# Side-chain swaps in a nanobody against a transposon-transfer assisting protein

The starting design is a 119-residue nanobody (VHH) that sits with all three CDR loops against a transposon-transfer assisting protein from Bacillota. All structures and binding effects described here are computed, not measured.

Target sequence: MMEFTHDEKILILIYQTGTRKDLIETLEQMKAQLDYDETELKEMSESLLLKLNRMSDKEFDGLCFYPDI

Starting design: QVQLQESGGGLVQAGGSLRLSCAASGSFSSIPRMGWYRQAPGKLRELVAAILDSGITLYADSVKGRFTISRDNAKNTVYLQMNSLKAEDTAVYYCNAFIRDSGRFYEYWGQGTQVTVSS

Folding the sequences together gives this model.
């Protein structure tokens, strides 16, 4: 089972718009626009991207991160 | 502190239109995601639409082609244009935003605005 940190789950909630590939693309675009001193967000994004690239589309579609209301 | 202020709800006849607005105010660096959820009586809150600061949008299948989300980044405001309204669209609509401040993300919700579609 793929383990995500709390911050990684938040990044998924913010940037998820559909498929795993869409999320990967959106995260890479956000990462490319980071300022020089945003190293923590860059590192979190790289960690999350590594995990997303290692998982299948089927595994991704089975995830549920929407907050309880 | 950040506050979300919704407006634009109300009573409308089926087939009619409404436009919801939600303005974010307070202290923050950016708003990477804004959106709308709704909750009808006896149902769970569900996503209606969302928009990223990049302009990318997401819609629930039930509203595709009828609702349009947009944002004005200069005003930190998100809009939901709701056309061809149906009785099943009756719900409390909640503004939702993820705010970035001091390198951290925070989630905020509005108080909700009632939309009632009469037949």
């Amino acid at each position: 089972m793929m383990e995500f940190t709390h911050d990684e789950k938040i990044l998924i909630l913010i940037y998820q718009t559909g498929t795993r590939k869409d999320l990967i693309e959106t995260l890479e675009q956000m990462k490319a626009q980071l300022d020089y001193d945003e190293t923590e967000l860059k590192e979190m994004s790289e960690s999350l991207l590594l995990k997303l690239n290692r998982m299948s589309d089927k595994e991704f579609d089975g995830l549920c991160f929407y907050p309880d209301i | 502190q950040v506050q979300l202020q919704e407006s634009g709800g109300g009573l409308v006849q089926a087939g009619g239109s409404l436009r919801l607005s939600c303005a974010a105010s307070g202290s923050f660096s950016s708003i990477p995601r804004m959106g709308w959820y709704r909750q009808a009586p006896g149902k769970l809150r569900e996503l209606v639409a969302a928009i990223l600061d990049s302009g990318i949008t997401l819609y629930a299948d039930s509203v595709k082609g009828r609702f349009t989300i947009s944002r004005d980044n200069a005003k930190n405001t998100v809009y939901l244009q709701m056309n061809s309204l149906k009785a099943e669209d009756t719900a409390v609509y909640y503004c939702n935003a993820f705010i970035r401040d001091s390198g951290r993300f925070y989630e905020y919700w509005g108080q909700g605005t009632q939309v009632t579609v009469s037949s």

Numbering runs sequentially along each chain, without an antibody scheme. In CDR1, P32 and R33 rest on target I14, and R33 hydrogen-bonds to the target backbone at L13, I14 and Q16. In CDR2, L52, I56 and L58 gather around target T17, with L52 also meeting target Y15. In CDR3, F98 covers target L13 and I14, F105 lies against target I10, L11, I14 and L41, and R100 forms a salt bridge with target E38. Framework residue W109 touches target I69.

Each mutant is made from, and compared with, the working design, meaning the best so far.

## 1. P32I

P32I in CDR1 is predicted to impair binding. Proline rests on target I14, but the mutant cannot be placed reliably, so its contacts offer no explanation.

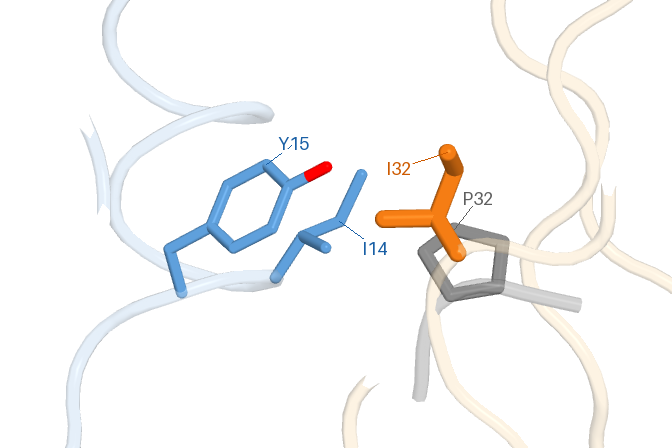
P32I is shown with the old side chain in gray, the new one in orange, and target I14 and Y15 in blue. These views use one predicted model apiece and draw its polar contacts as dashes; only those that persist from model to model count as bonds in the text.

## 2. F105S

F105S in CDR3 leaves predicted binding about the same and is not kept. The nanobody adopts a different pose, trading the ring's hydrophobic contacts for hydrogen bonds to the backbone of target P67 and I69. This result therefore says little about the ring's value in the original pose.

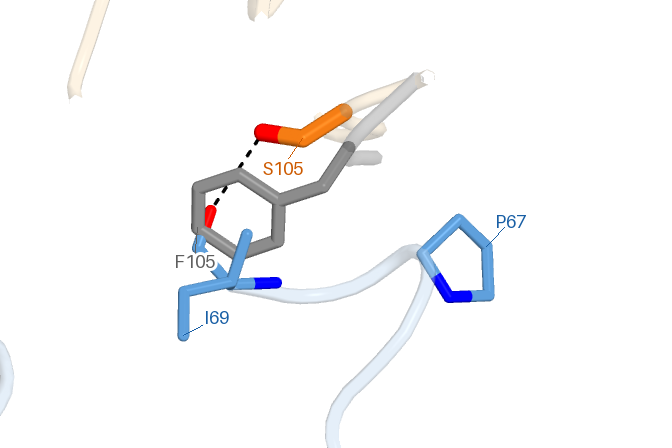
F105S is shown near target P67 and I69, with the old binder laid onto the new pose.

## 3. L58F

L58F in CDR2 is predicted to be tolerated, without benefit. Phenylalanine meets target T17 as leucine does, while binder P32 loses contact with target I14. The working design retains leucine.

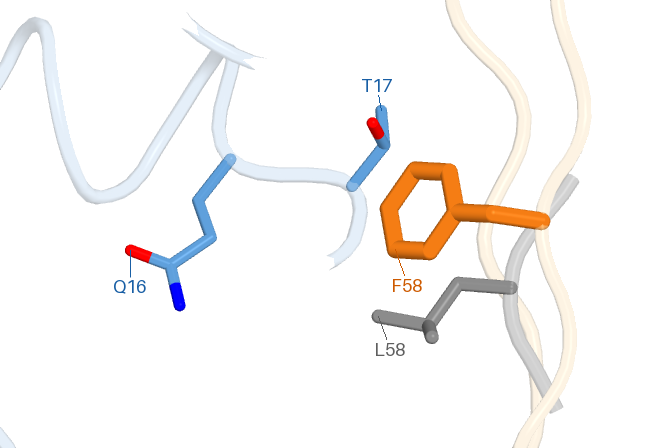
L58F appears beside target Q16 and T17.

## 4. L58N

With L58N, predicted binding is essentially unchanged, and the swap is set aside. The polar asparagine still lies against target T17, suggesting that this contact does not require a hydrophobic partner.

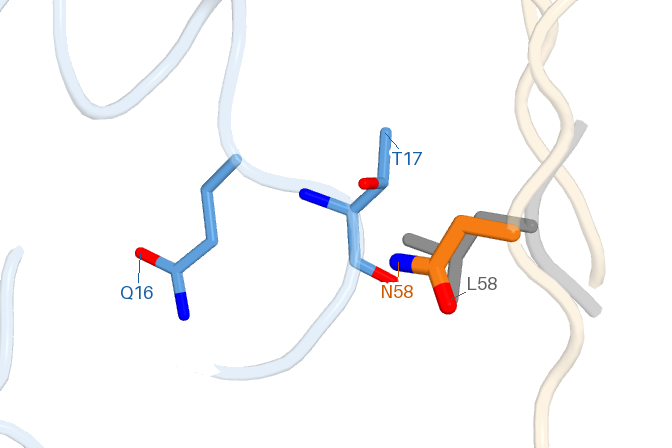
L58N is drawn with target Q16 and T17.

## 5. L58Y

L58Y brings no clear predicted gain or loss and is not adopted. Tyrosine only grazes target T17, so leucine's closer contact appears to contribute little.

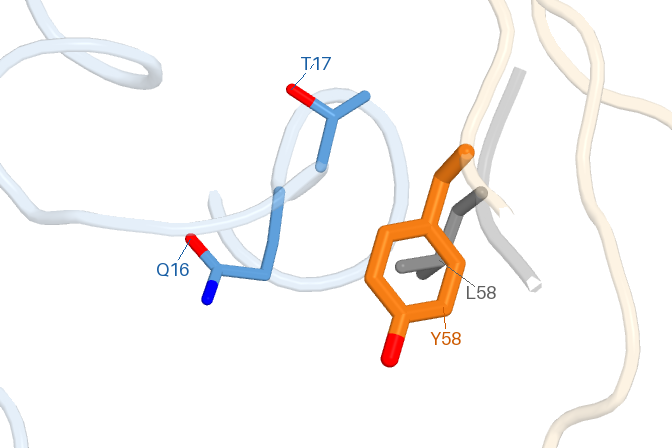
Target Q16 and T17 are shown alongside L58Y.

## 6. S54V

S54V in CDR2 gives a predicted gain and enters the working design. Serine has no consistent contact, whereas valine lies against Q29 and M30 on a target helix and hydrogen-bonds to that glutamine through its backbone. Binder D53 also gains a hydrogen bond to target Y15, and binder I56 reaches target T26. The small hydrophobic side chain plausibly helps seat the whole loop.

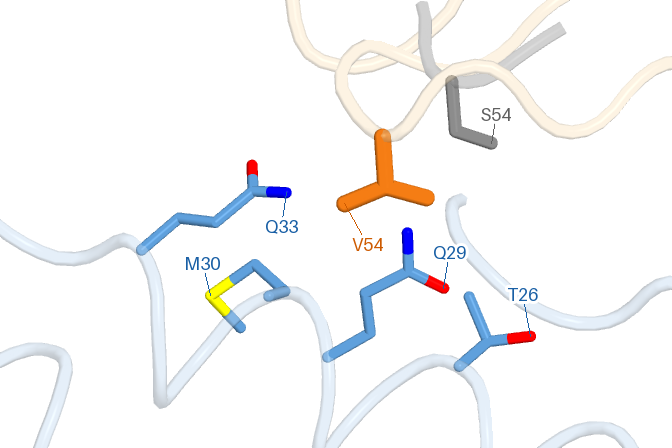
S54V appears with target T26, Q29, M30 and Q33.

## 7. R33P

Predicted binding is weaker with R33P in CDR1. Arginine touches target I14 and hydrogen-bonds to the backbone of target I14 and Q16; proline instead meets target I10 in an altered pose. Proline cannot donate hydrogen bonds and restricts the backbone, and either property could account for the loss.

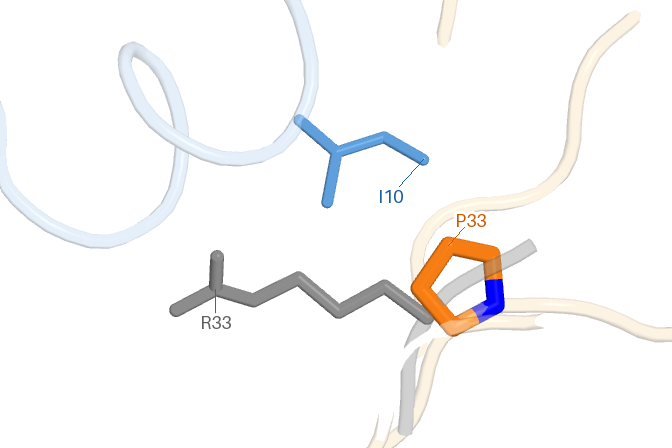
R33P is shown near target I10, with the old binder superimposed on the new pose.

## 8. F98L

F98L in CDR3 is predicted to be damaging. In the working design phenylalanine contacts target I14, while leucine touches both L13 and I14 on that helix. The contacts alone do not explain the loss, although the broad ring may cover the surface better.

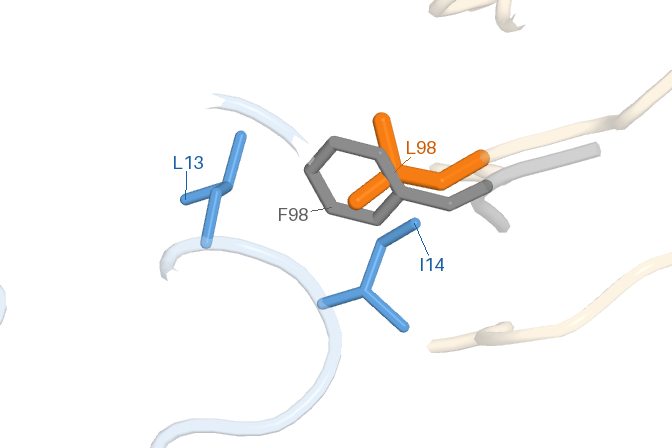
F98L is drawn beside target L13 and I14.

## 9. L58D

L58D is predicted to improve binding, making the working design S54V/L58D. Aspartate lies against target T17 just as leucine does, so the contacts reveal no cause. Because phenylalanine, tyrosine and the similarly shaped asparagine make little difference, the negative charge may be responsible, though those mutants lack S54V.

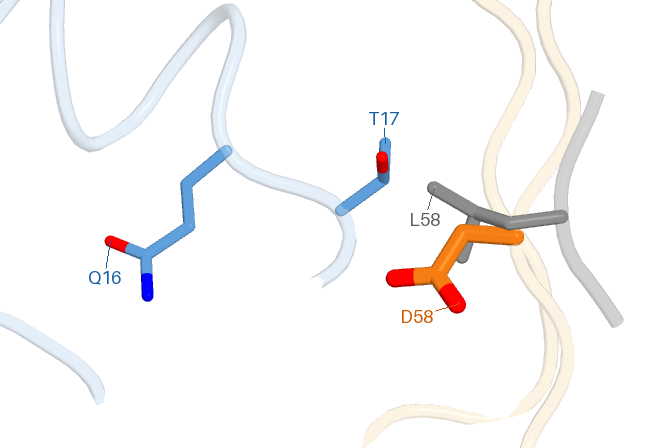
L58D is shown with target Q16 and T17.

## 10. L52F

L52F in CDR2 produces a large predicted loss. Leucine sits against target Y15, and phenylalanine keeps that contact while adding target T17. The ring may be too bulky for the space, despite touching more of the target.

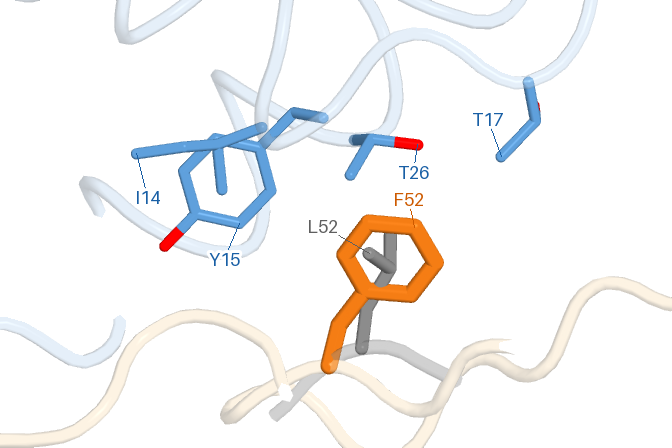
L52F appears among target I14, Y15, T17 and T26.

## 11. L52Y

Predicted binding is much weaker with L52Y. No reliable pose emerges, so the fate of leucine's contact with target Y15 is unknown. Together with L52F, the result suggests that this position accommodates aromatic rings poorly.

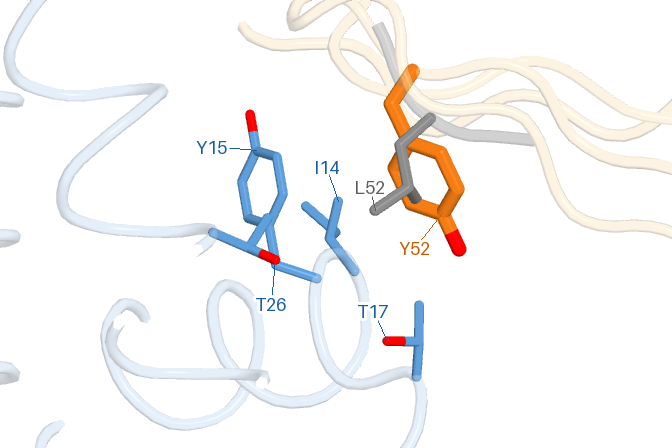
L52Y is drawn with target I14, Y15, T17 and T26.

## 12. I56Y

I56Y in CDR2 is predicted to impair binding. Isoleucine touches target T26, while tyrosine spreads across target E25, T26 and Q29 and hydrogen-bonds to the glutamate. Binder R33 gains a hydrogen bond to the backbone of target Q16, and binder L52 reaches target T26. However, binder P32 leaves target I14, and binder D53 loses its hydrogen bond and packing with target Y15. These losses may outweigh the additions.

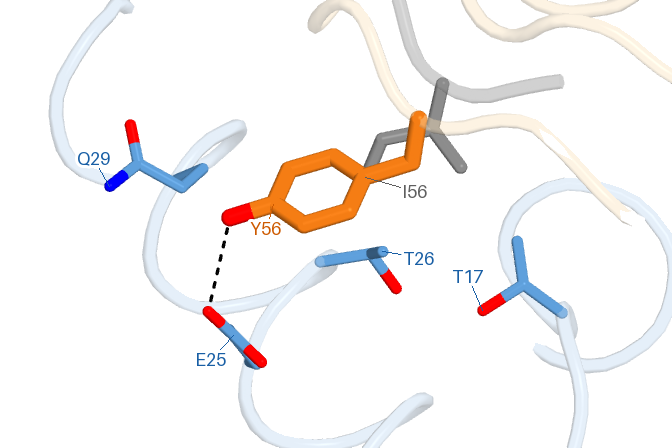
I56Y is shown beside target T17, E25, T26 and Q29.

## 13. P32K

P32K is predicted to be advantageous and joins S54V/L58D in the working design. Lysine keeps proline's contact with target I14, and the differences appear in CDR3. Binder R100 moves its salt bridge from target E38 to E40, and binder F105 exchanges target L41 for D7 and M44. Since isoleucine is unfavorable here, the gain probably reflects lysine's flexible chain or charge rather than the mere removal of proline.

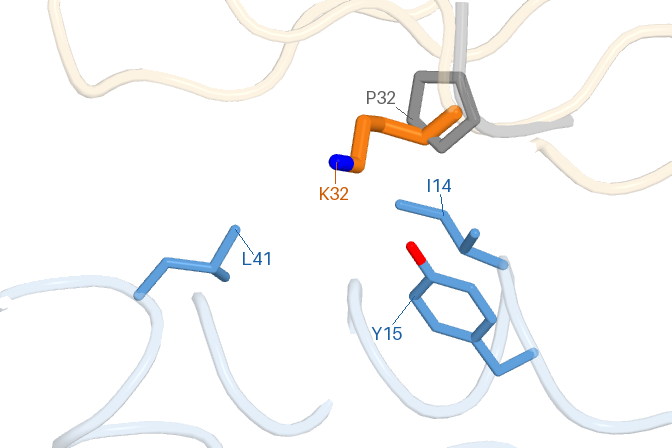
P32K appears with target I14, Y15 and L41.

## 14. F105I

F105I is predicted to be severely damaging. Phenylalanine now spans target D7, I10, L11, I14 and M44, of which isoleucine retains only I10 and I14. The salt bridge from binder R100 also returns from target E40 to E38. The ring's reach seems important in this pose; the neutral F105S result involves an earlier design and another pose.

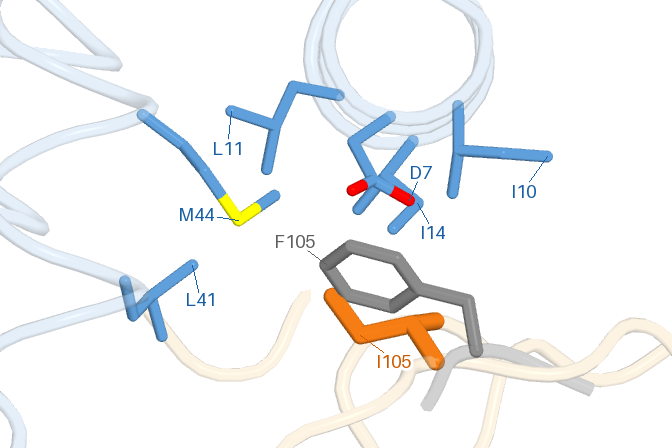
F105I is drawn with target D7, I10, L11, I14, L41 and M44.

## 15. L52H

A large predicted loss follows from L52H. Histidine preserves the contact with target Y15, but binder V54 loses its backbone hydrogen bond to target Q29. All three rings tried here fare badly, suggesting that leucine's shape helps CDR2 settle against the target.

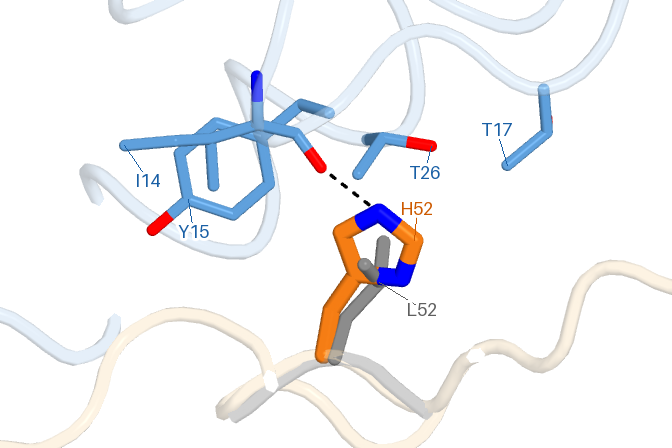
Target I14, Y15, T17 and T26 are shown with L52H.

## 16. F105L

F105L is predicted to impair binding greatly. Leucine holds target I10, L11 and I14 but misses D7 and M44. Binder R100 shifts from target E40 and L41 to E38, and binder F98 picks up target L13. As with isoleucine, hydrophobicity alone apparently cannot replace the ring in this pose.

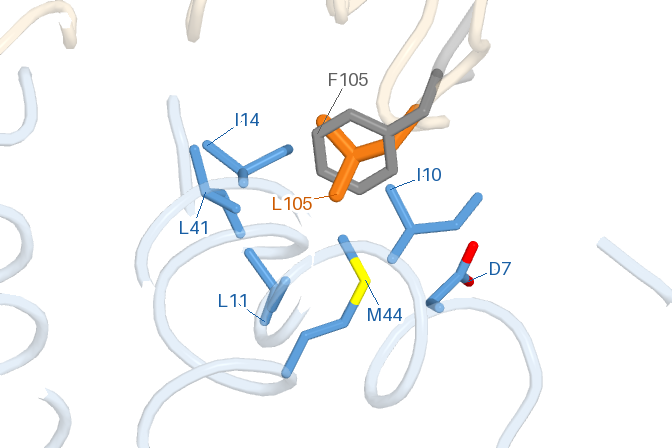
F105L appears beside target D7, I10, L11, I14, L41 and M44.

## 17. D53E

With D53E in CDR2, predicted binding is far weaker. Aspartate lies against target Y15 and hydrogen-bonds to it, whereas glutamate makes no lasting contact. Binder F105 also loses target D7 and M44. The charge is unchanged, so the extra length is the likely cause.

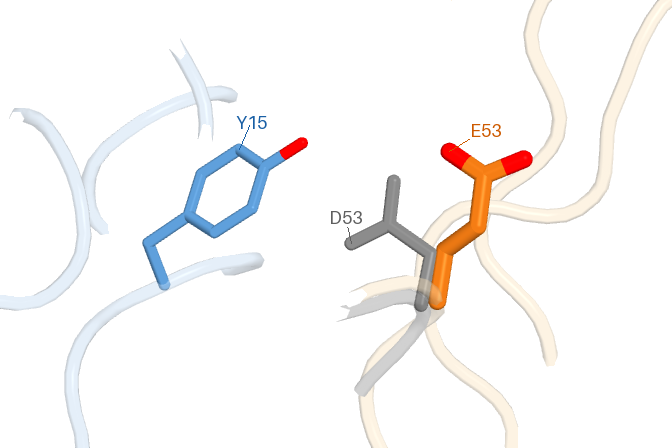
D53E is shown next to target Y15.

## The final design and what the target favors

The best design overall is P32K/S54V/L58D. Its predicted binding is far stronger than that of the start, and its interface is modelled with confidence.

Final design: QVQLQESGGGLVQAGGSLRLSCAASGSFSSIKRMGWYRQAPGKLRELVAAILDVGITDYADSVKGRFTISRDNAKNTVYLQMNSLKAEDTAVYYCNAFIRDSGRFYEYWGQGTQVTVSS

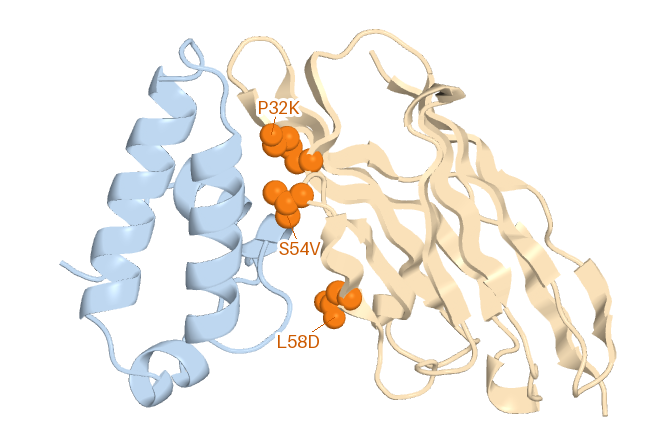
The final complex is shown with the target in pale blue, the binder in pale orange, and the P32K/S54V/L58D side chains as orange spheres.

The predictions favor a binder that covers the hydrophobic helical surface around target I10, L11 and I14 with phenylalanines at binder positions 98 and 105. Nearby, binder R100 pairs with target E40, although no swap tests it. In CDR1, they favor lysine at 32 against target I14 and arginine at 33 to hydrogen-bond with the target backbone.

In CDR2, the predictions favor compact side chains: L52 and D53 against target Y15, V54 against target Q29 and M30, and I56 against target T26. Binder position 58, beside target T17, accepts varied chemistry, with aspartate preferred among those tried.

The binder swaps to avoid, on these predictions, are rings at 52, tyrosine at 56, the longer acid at 53, isoleucine at 32, proline at 33, and aliphatic replacements for either phenylalanine. Several of these add contacts yet weaken predicted binding, so fit and the preservation of neighboring interactions appear to matter more than touching additional target residues.